The target is PurS, a subunit of bacterial phosphoribosylformylglycinamidine synthase, an enzyme of purine biosynthesis.

Target sequence: MTAYRVEIRVVPRKGILDPQGQAVAGALHALGFDAVTDVRVGRHIVLETRAADPEGAGRAAREMCERLLANPVTEDFEIEQVVPAAT

Starting design, a 78-residue minibinder: SVDVDDLERRMRRIERRYNIVVEVNNKPMEDPEEIERLLEAAAEALRKVEEGETEEEALILLIVARAAYAIYEARRNQ

Computed backbone of the complex, before any changes:
């Protein structure tokens, strides 16, 4: 069993009411970024877990996201990186 | 001109520092001079964050940089 560092992105799903993203998009338009159509502001989560291999660490992280770290109704998540933790 | 690989690394560093993620979607933009202007604004915004802005100001400045990078990346991938 090896320790793995897992990096996760969690953002509101498209089409879900996101007042923070709406306020940010409005500010960007006021600054001249007229090409911007949508902004989603979310969380970067870093965790460490022990697993037999990186695929096992990824499966564990996905289950954590589905059960706790992301709201399955309102949020999307992505496992961005799985690497051995520093020795 | 702006070093976009360096810009992207600086944005990721700030995102990890504050534990935030910003995703920006955009309409196509075809004018390369306007894209370069936006990238220059992004580089200046990140400099301000690196000089010790508050967390709220860092979020705003990071969002400006992510918007410019998203517009640049979308054109490059066409």
């Amino acid at each position: 069993m090896t320790a793995y560092r897992v990096e996760i992105r969690v953002v509101p799903r498209k089409g879900i009411l996101d007042p923070q993203g709406q306020a940010v998009a409005g500010a960007l338009h006021a600054l001249g970024f007229d090409a911007v159509t949508d902004v989603r502001v979310g969380r970067h989560i870093v965790l460490e877990t022990r697993a037999a291999d990186p695929e096992g660490a990824g499966r564990a992280a996905r289950e954590m996201c589905e059960r706790l770290l992301a709201n399955p109704v309102t949020e999307d998540f992505e496992i961005e990186q799985v690497v051995p933790a520093a020795t | 001109s702006v070093d976009v690989d360096d810009l992207e690394r600086r944005m990721r560093r700030i995102e990890r520092r504050y534990n935030i993620v910003v995703e920006v979607n955009n309409k196509p933009m075809e004018d390369p001079e306007e894209i370069e202007r936006l990238l220059e604004a992004a580089a200046e915004a990140l400099r301000k964050v690196e000089e010790g802005e508050t967390e709220e100001e860092a979020l705003i400045l990071l969002i400006v940089a992510r918007a410019a990078y998203a517009i640049y990346e979308a054109r490059r991938n066409q």

The site on PurS combines an exposed strand edge from T37 to H44, charged sheet residues such as E7, R9 and E80, and a hydrophobic patch around L28, F33 and A35. The binder lays its strand along the edge, faces the charges with its first helix, and covers the patch mainly with its third.

All structures and outcomes here are computed predictions, untested by experiment. Each trial mutates one binder residue in the running best, which is initially the starting design.

## Trial 1: E23→P

Binder strand residue E23 forms salt bridges with target R9 and R40, touches V11, and pairs with the R40 backbone. Taken on its own, E23→P is predicted to strongly disfavor binding and is dropped. The variant cannot be placed reliably on the target. Proline lacks both the charge and the amide hydrogen, so it probably disrupts salt bridges and strand pairing together.

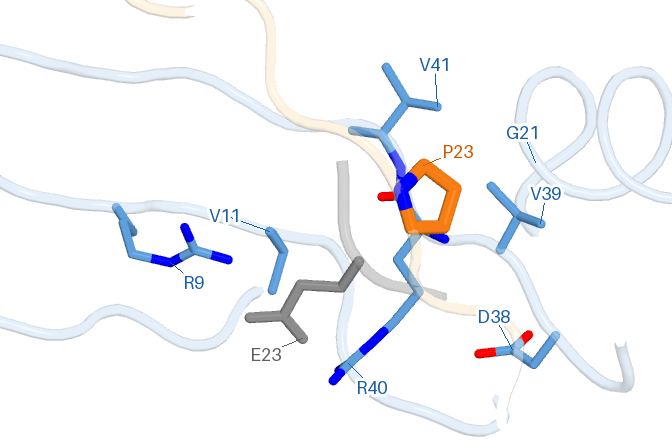
E23→P laid onto the earlier design's pose, with the old side chain gray, the new one orange, and target residues including R9, V11 and R40 blue. Only one of the repeated predictions is pictured each time, with dashes for its possible hydrogen bonds; the description keeps to bonds found in a majority of the models.

## Trial 2: N26→A

At the end of the binder strand, N26 touches target A35 and makes a backbone hydrogen bond to T37. Following N26→A, the modelled complex is far more stable, and the variant becomes the running best. Alanine keeps the A35 contact without the hydrogen bond, suggesting that a compact fit matters more here.

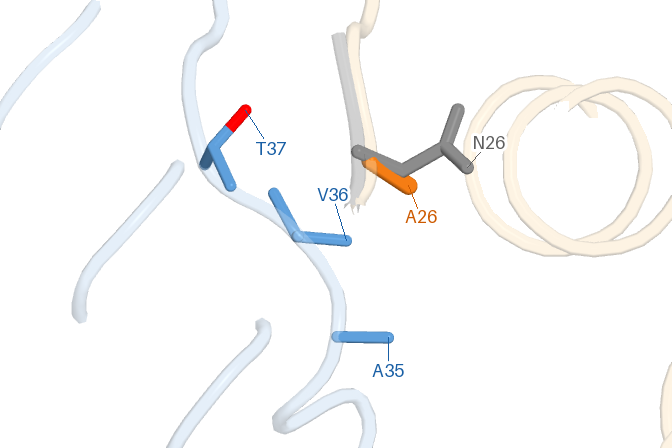
N26→A beside target A35, V36 and T37.

## Trial 3: V64→I

V64, in the binder's third helix, rests against target F33. Of the running best and the V64→I variant, neither is predicted to bind better, so valine stays. Isoleucine meets the same ring, and its extra carbon seems to add nothing.

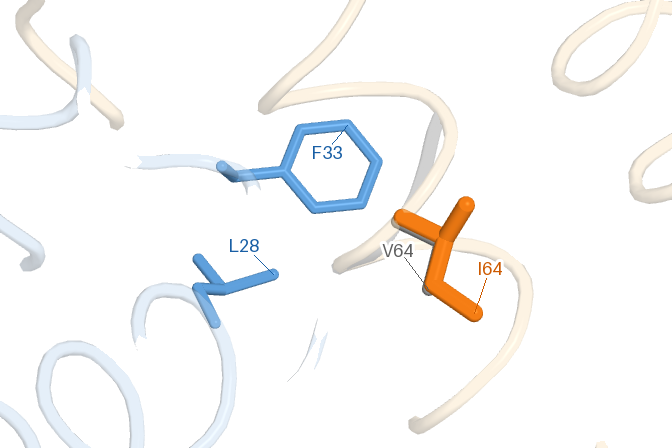
V64→I with target L28 and F33.

## Trial 4: V21→D

Binder strand residue V21 nestles among target R9, V11, G42, R43 and H44, pairing with the G42 backbone. On its own, V21→D is predicted to disfavor binding and is not kept. Aspartate retains the pairing but packs only against R9 and lies near the like-charged target E80. Binder E15 also loses a salt bridge to R9. The likely cost is a short, charged side chain replacing broad packing.

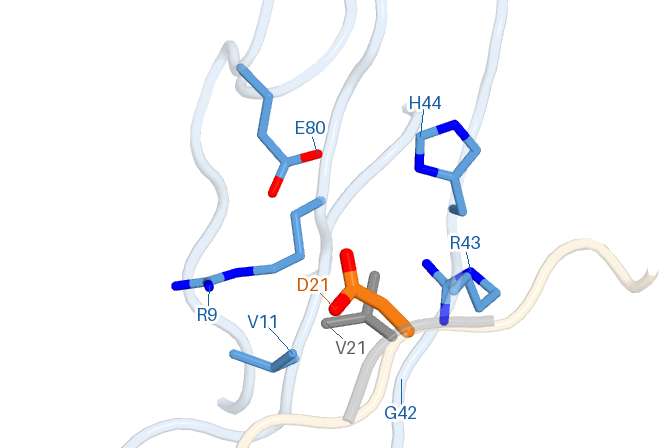
V21→D among target R9, V11, G42, H44 and E80.

## Trial 5: A26→E

Binder A26 touches only target A35. Following A26→E, the computed complex is far less stable, so alanine remains. Glutamate keeps that contact and restores the hydrogen bond to target T37, which apparently cannot pay for a larger, charged group beside this loop.

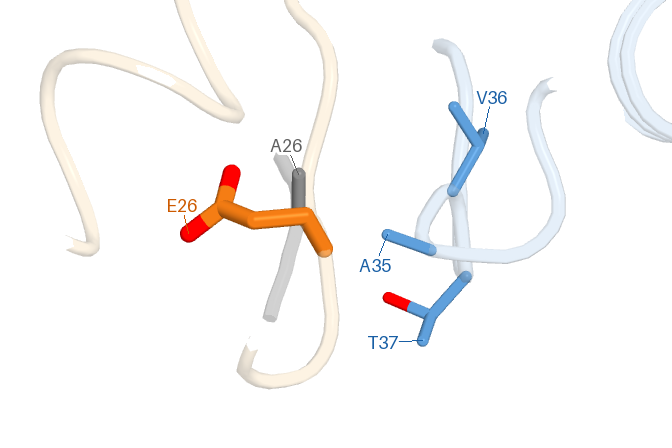
A26→E beside target A35, V36 and T37.

## Trial 6: A26→M

This mutation puts a long, nonpolar side chain where binder A26 meets target A35. Of the two designs, the better predicted binder is by far the running best, which stands. Methionine also reaches target V36, but binder A67 and I71 lose their contacts with target F33 and A35, respectively. Since asparagine, glutamate and methionine all trail alanine, size is the likeliest shared problem.

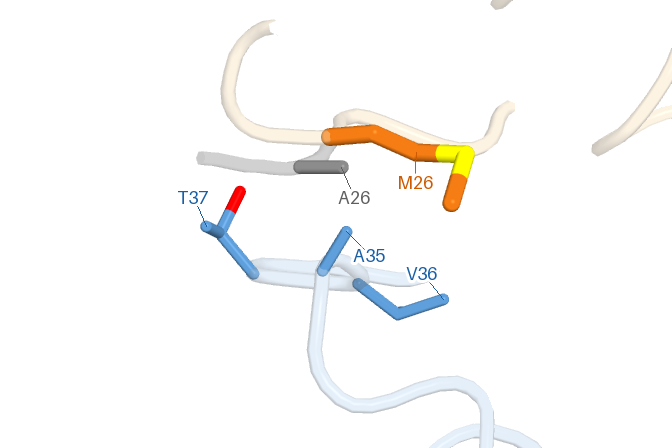
A26→M beside target A35, V36 and T37.

## Trial 7: R12→K

R12, in the binder's first helix, forms a salt bridge with target E80 while sitting near the positive target R9. By itself, R12→K appears binding-neutral in the model, and arginine stays. Lysine keeps the bridge and avoids R9, so either cation seems adequate.

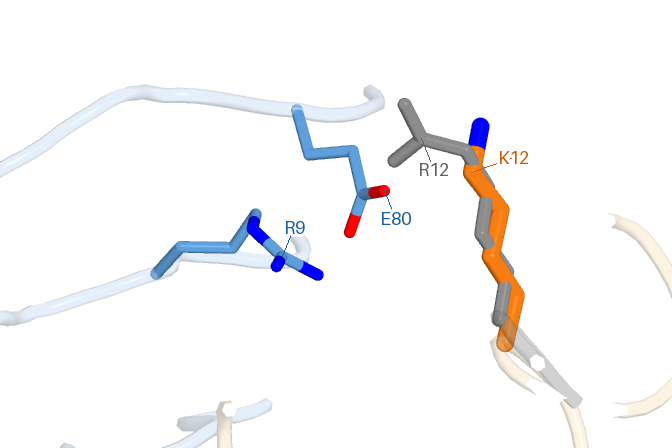
R12→K with target R9 and E80.

## Trial 8: A67→L

A67, in the binder's third helix, lies against target L28 and F33. After A67→L, the complex is predicted to be much less stable, and the mutation is discarded. Leucine touches target F33 and V36 but no longer L28, while binder V24 loses V36 and binder L38 loses F33. The larger side chain probably crowds its neighbors off the patch.

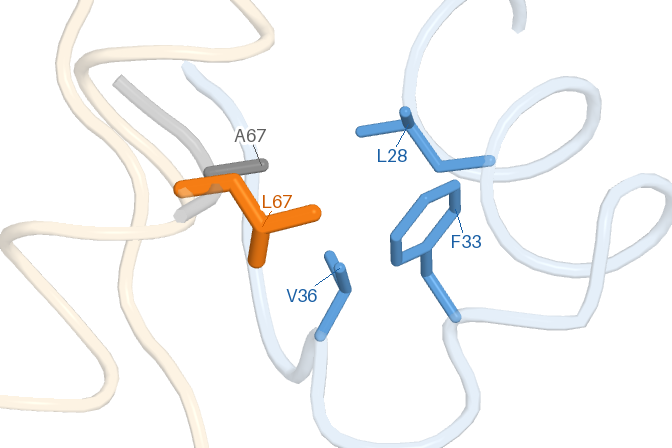
A67→L with target L28, F33 and V36.

## Trial 9: I63→A

One helical turn earlier, binder I63 contacts V24 and L28 of the target helix. Between the running best and the I63→A variant, the better predicted binder is the variant, which is carried forward. Alanine retains L28, and binder L59 now reaches target Q20 and V24. Less bulk may let the two helices settle together.

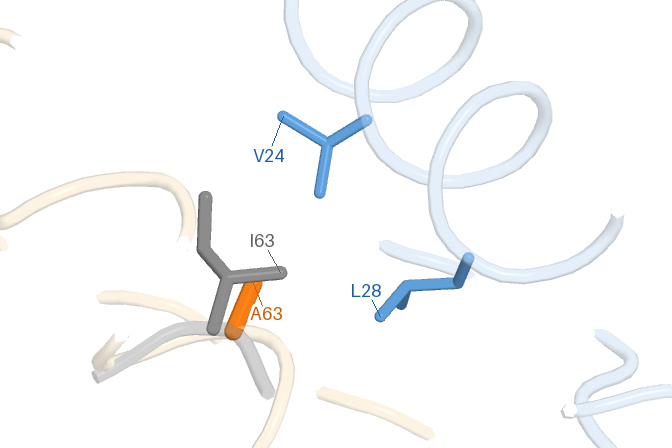
I63→A facing target V24 and L28.

## Trial 10: N25→R

Binder strand residue N25 pairs with the backbone of target T37 and D38, with further hydrogen bonding to both. Taken alone, N25→R is computed to be binding-neutral and is not adopted. Arginine keeps the pairing and leans on D38, but approaches the positive target K14 and R40, and binder V24 loses target V39. The preserved backbone bonds may explain the tolerance.

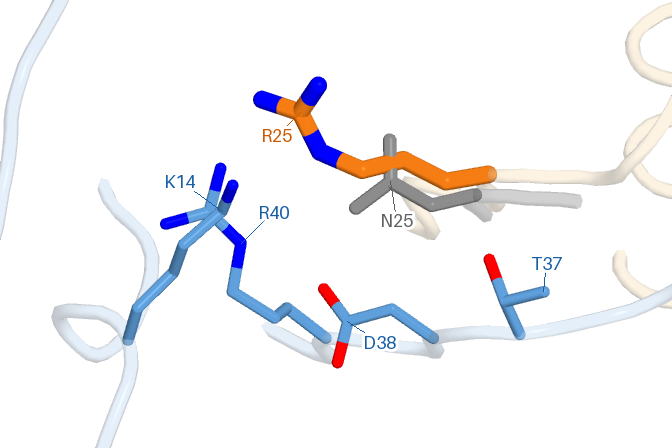
N25→R among target K14, T37, D38 and R40.

## Trial 11: V64→M

Methionine replaces binder V64, whose partner is target F33. Following V64→M, the modelled complex is about equally stable, so the running best is unchanged. Methionine spreads across target L28, L31 and F33; the contacts do not explain why this earns nothing.

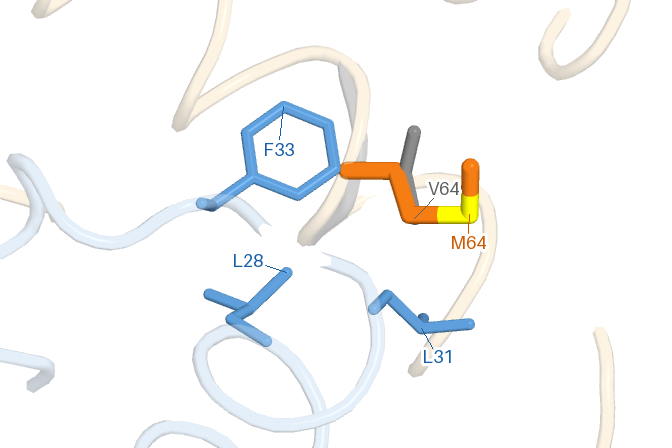
V64→M with target L28, L31 and F33.

## Trial 12: I60→T

I60, in the binder's third helix, only grazes target A27. Neither the running best nor the I60→T variant is expected to bind better, and isoleucine stays. Threonine makes no lasting target contact, consistent with a peripheral position.

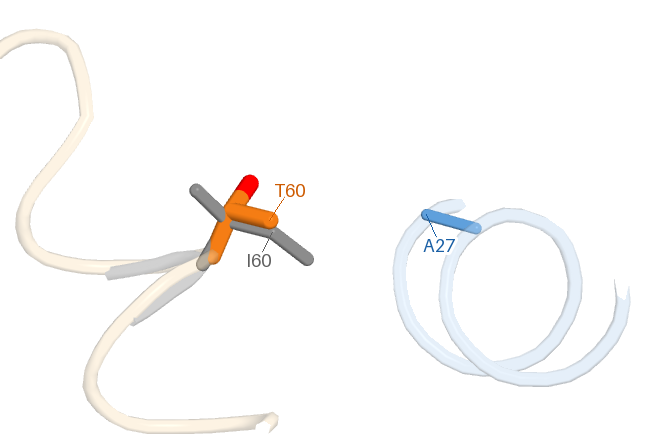
I60→T near target A27.

## Trial 13: V64→A

This mutation shortens binder V64 where it meets target F33. On its own, V64→A is predicted to be neutral for binding and is not retained. Even alanine reaches the ring, which may be all this position needs.

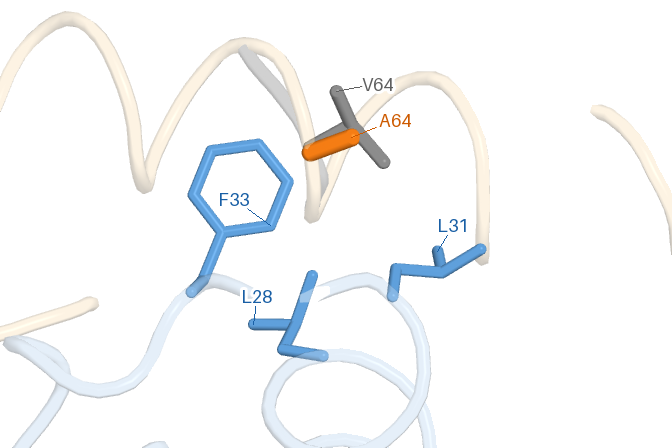
V64→A with target L28, L31 and F33.

## Trial 14: V21→E

Glutamate replaces binder V21, which contacts target R9, V11 and G42 through H44. After V21→E, the computed complex is about as stable, and valine remains. Glutamate keeps the backbone pairing and all the packing except V11, adding a salt bridge to R9 and a hydrogen bond to H44. Like aspartate, it lies near target E80 and costs binder E15 its salt bridge, but its longer reach probably compensates.

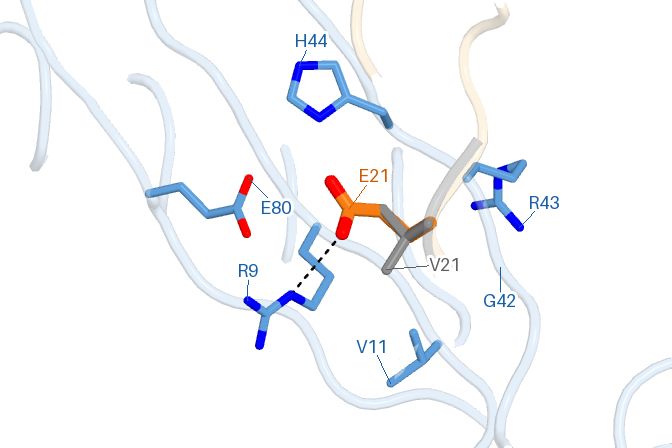
V21→E among target R9, V11, G42, H44 and E80.

## Trial 15: R16→K

R16, in the binder's first helix, forms a salt bridge with target E7 and touches H44. Of the running best and the R16→K variant, neither has a predicted binding advantage, so arginine stays. Lysine preserves both interactions and also packs against E7, apparently doing the same job.

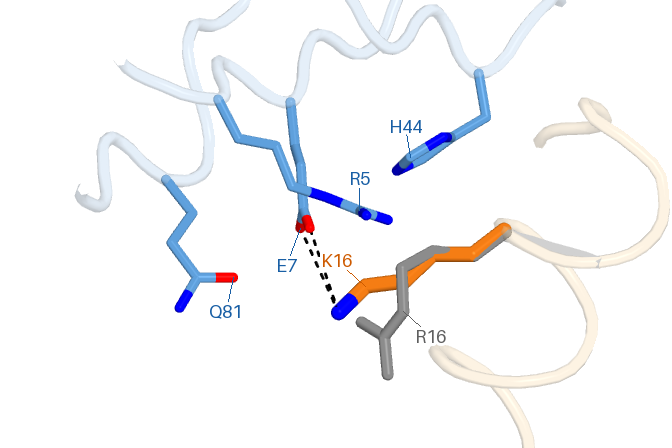
R16→K with target R5, E7, H44 and Q81.

## Trial 16: A68→V

A68, in the binder's third helix, just brushes target F33. Taken alone, A68→V leaves predicted binding about the same and is not kept. Valine gains a firmer contact with F33 as binder A67 loses its own, perhaps an even trade.

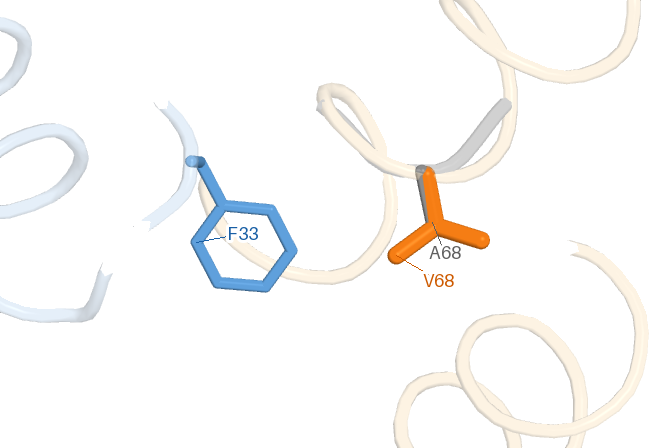
A68→V beside target F33.

## Trial 17: N19→G

Binder loop residue N19 shares a main-chain hydrogen bond with target H44. Following N19→G, the modelled complex is similarly stable, and asparagine stays. Glycine makes the same bond, suggesting that the side chain is dispensable.

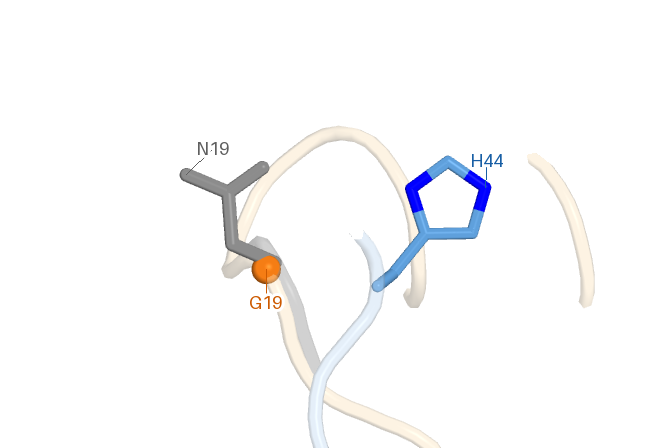
N19→G beside target H44.

## The best design and what the target favors

The highest-ranked design carries N26→A/I63→A and is predicted to bind far better than the start, with a confidently modelled interface.

Its sequence: SVDVDDLERRMRRIERRYNIVVEVNAKPMEDPEEIERLLEAAAEALRKVEEGETEEEALILLAVARAAYAIYEARRNQ

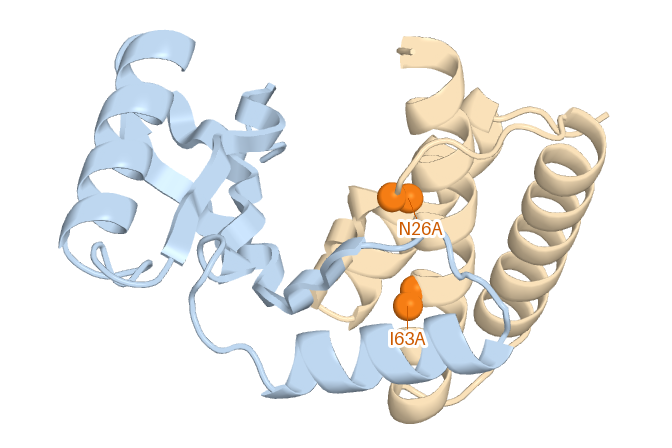
The whole final complex, with the target pale blue, the binder pale orange, and the N26→A/I63→A side chains as orange spheres.

The predictions favor a binder whose positions 19, 21, 23, 25 and 27 pair with the target backbone from H44 back to A35. Binder positions 19 and 25 tolerate the replacements tried, whereas 23 favors glutamate, near target R40, and should not be proline. Position 21 needs a side chain that packs broadly between target R9 and H44: valine or glutamate serves, while aspartate falls short. Opposite target E80 and E7, binder positions 12 and 16 do equally well with arginine or lysine.

Over the hydrophobic patch, the predictions favor alanine at binder positions 26, 63 and 67, while position 64 accepts nonpolar side chains from alanine to methionine against target F33. Avoid extra bulk at 63, and above all at 26 and 67, even when it offers another contact or hydrogen bond.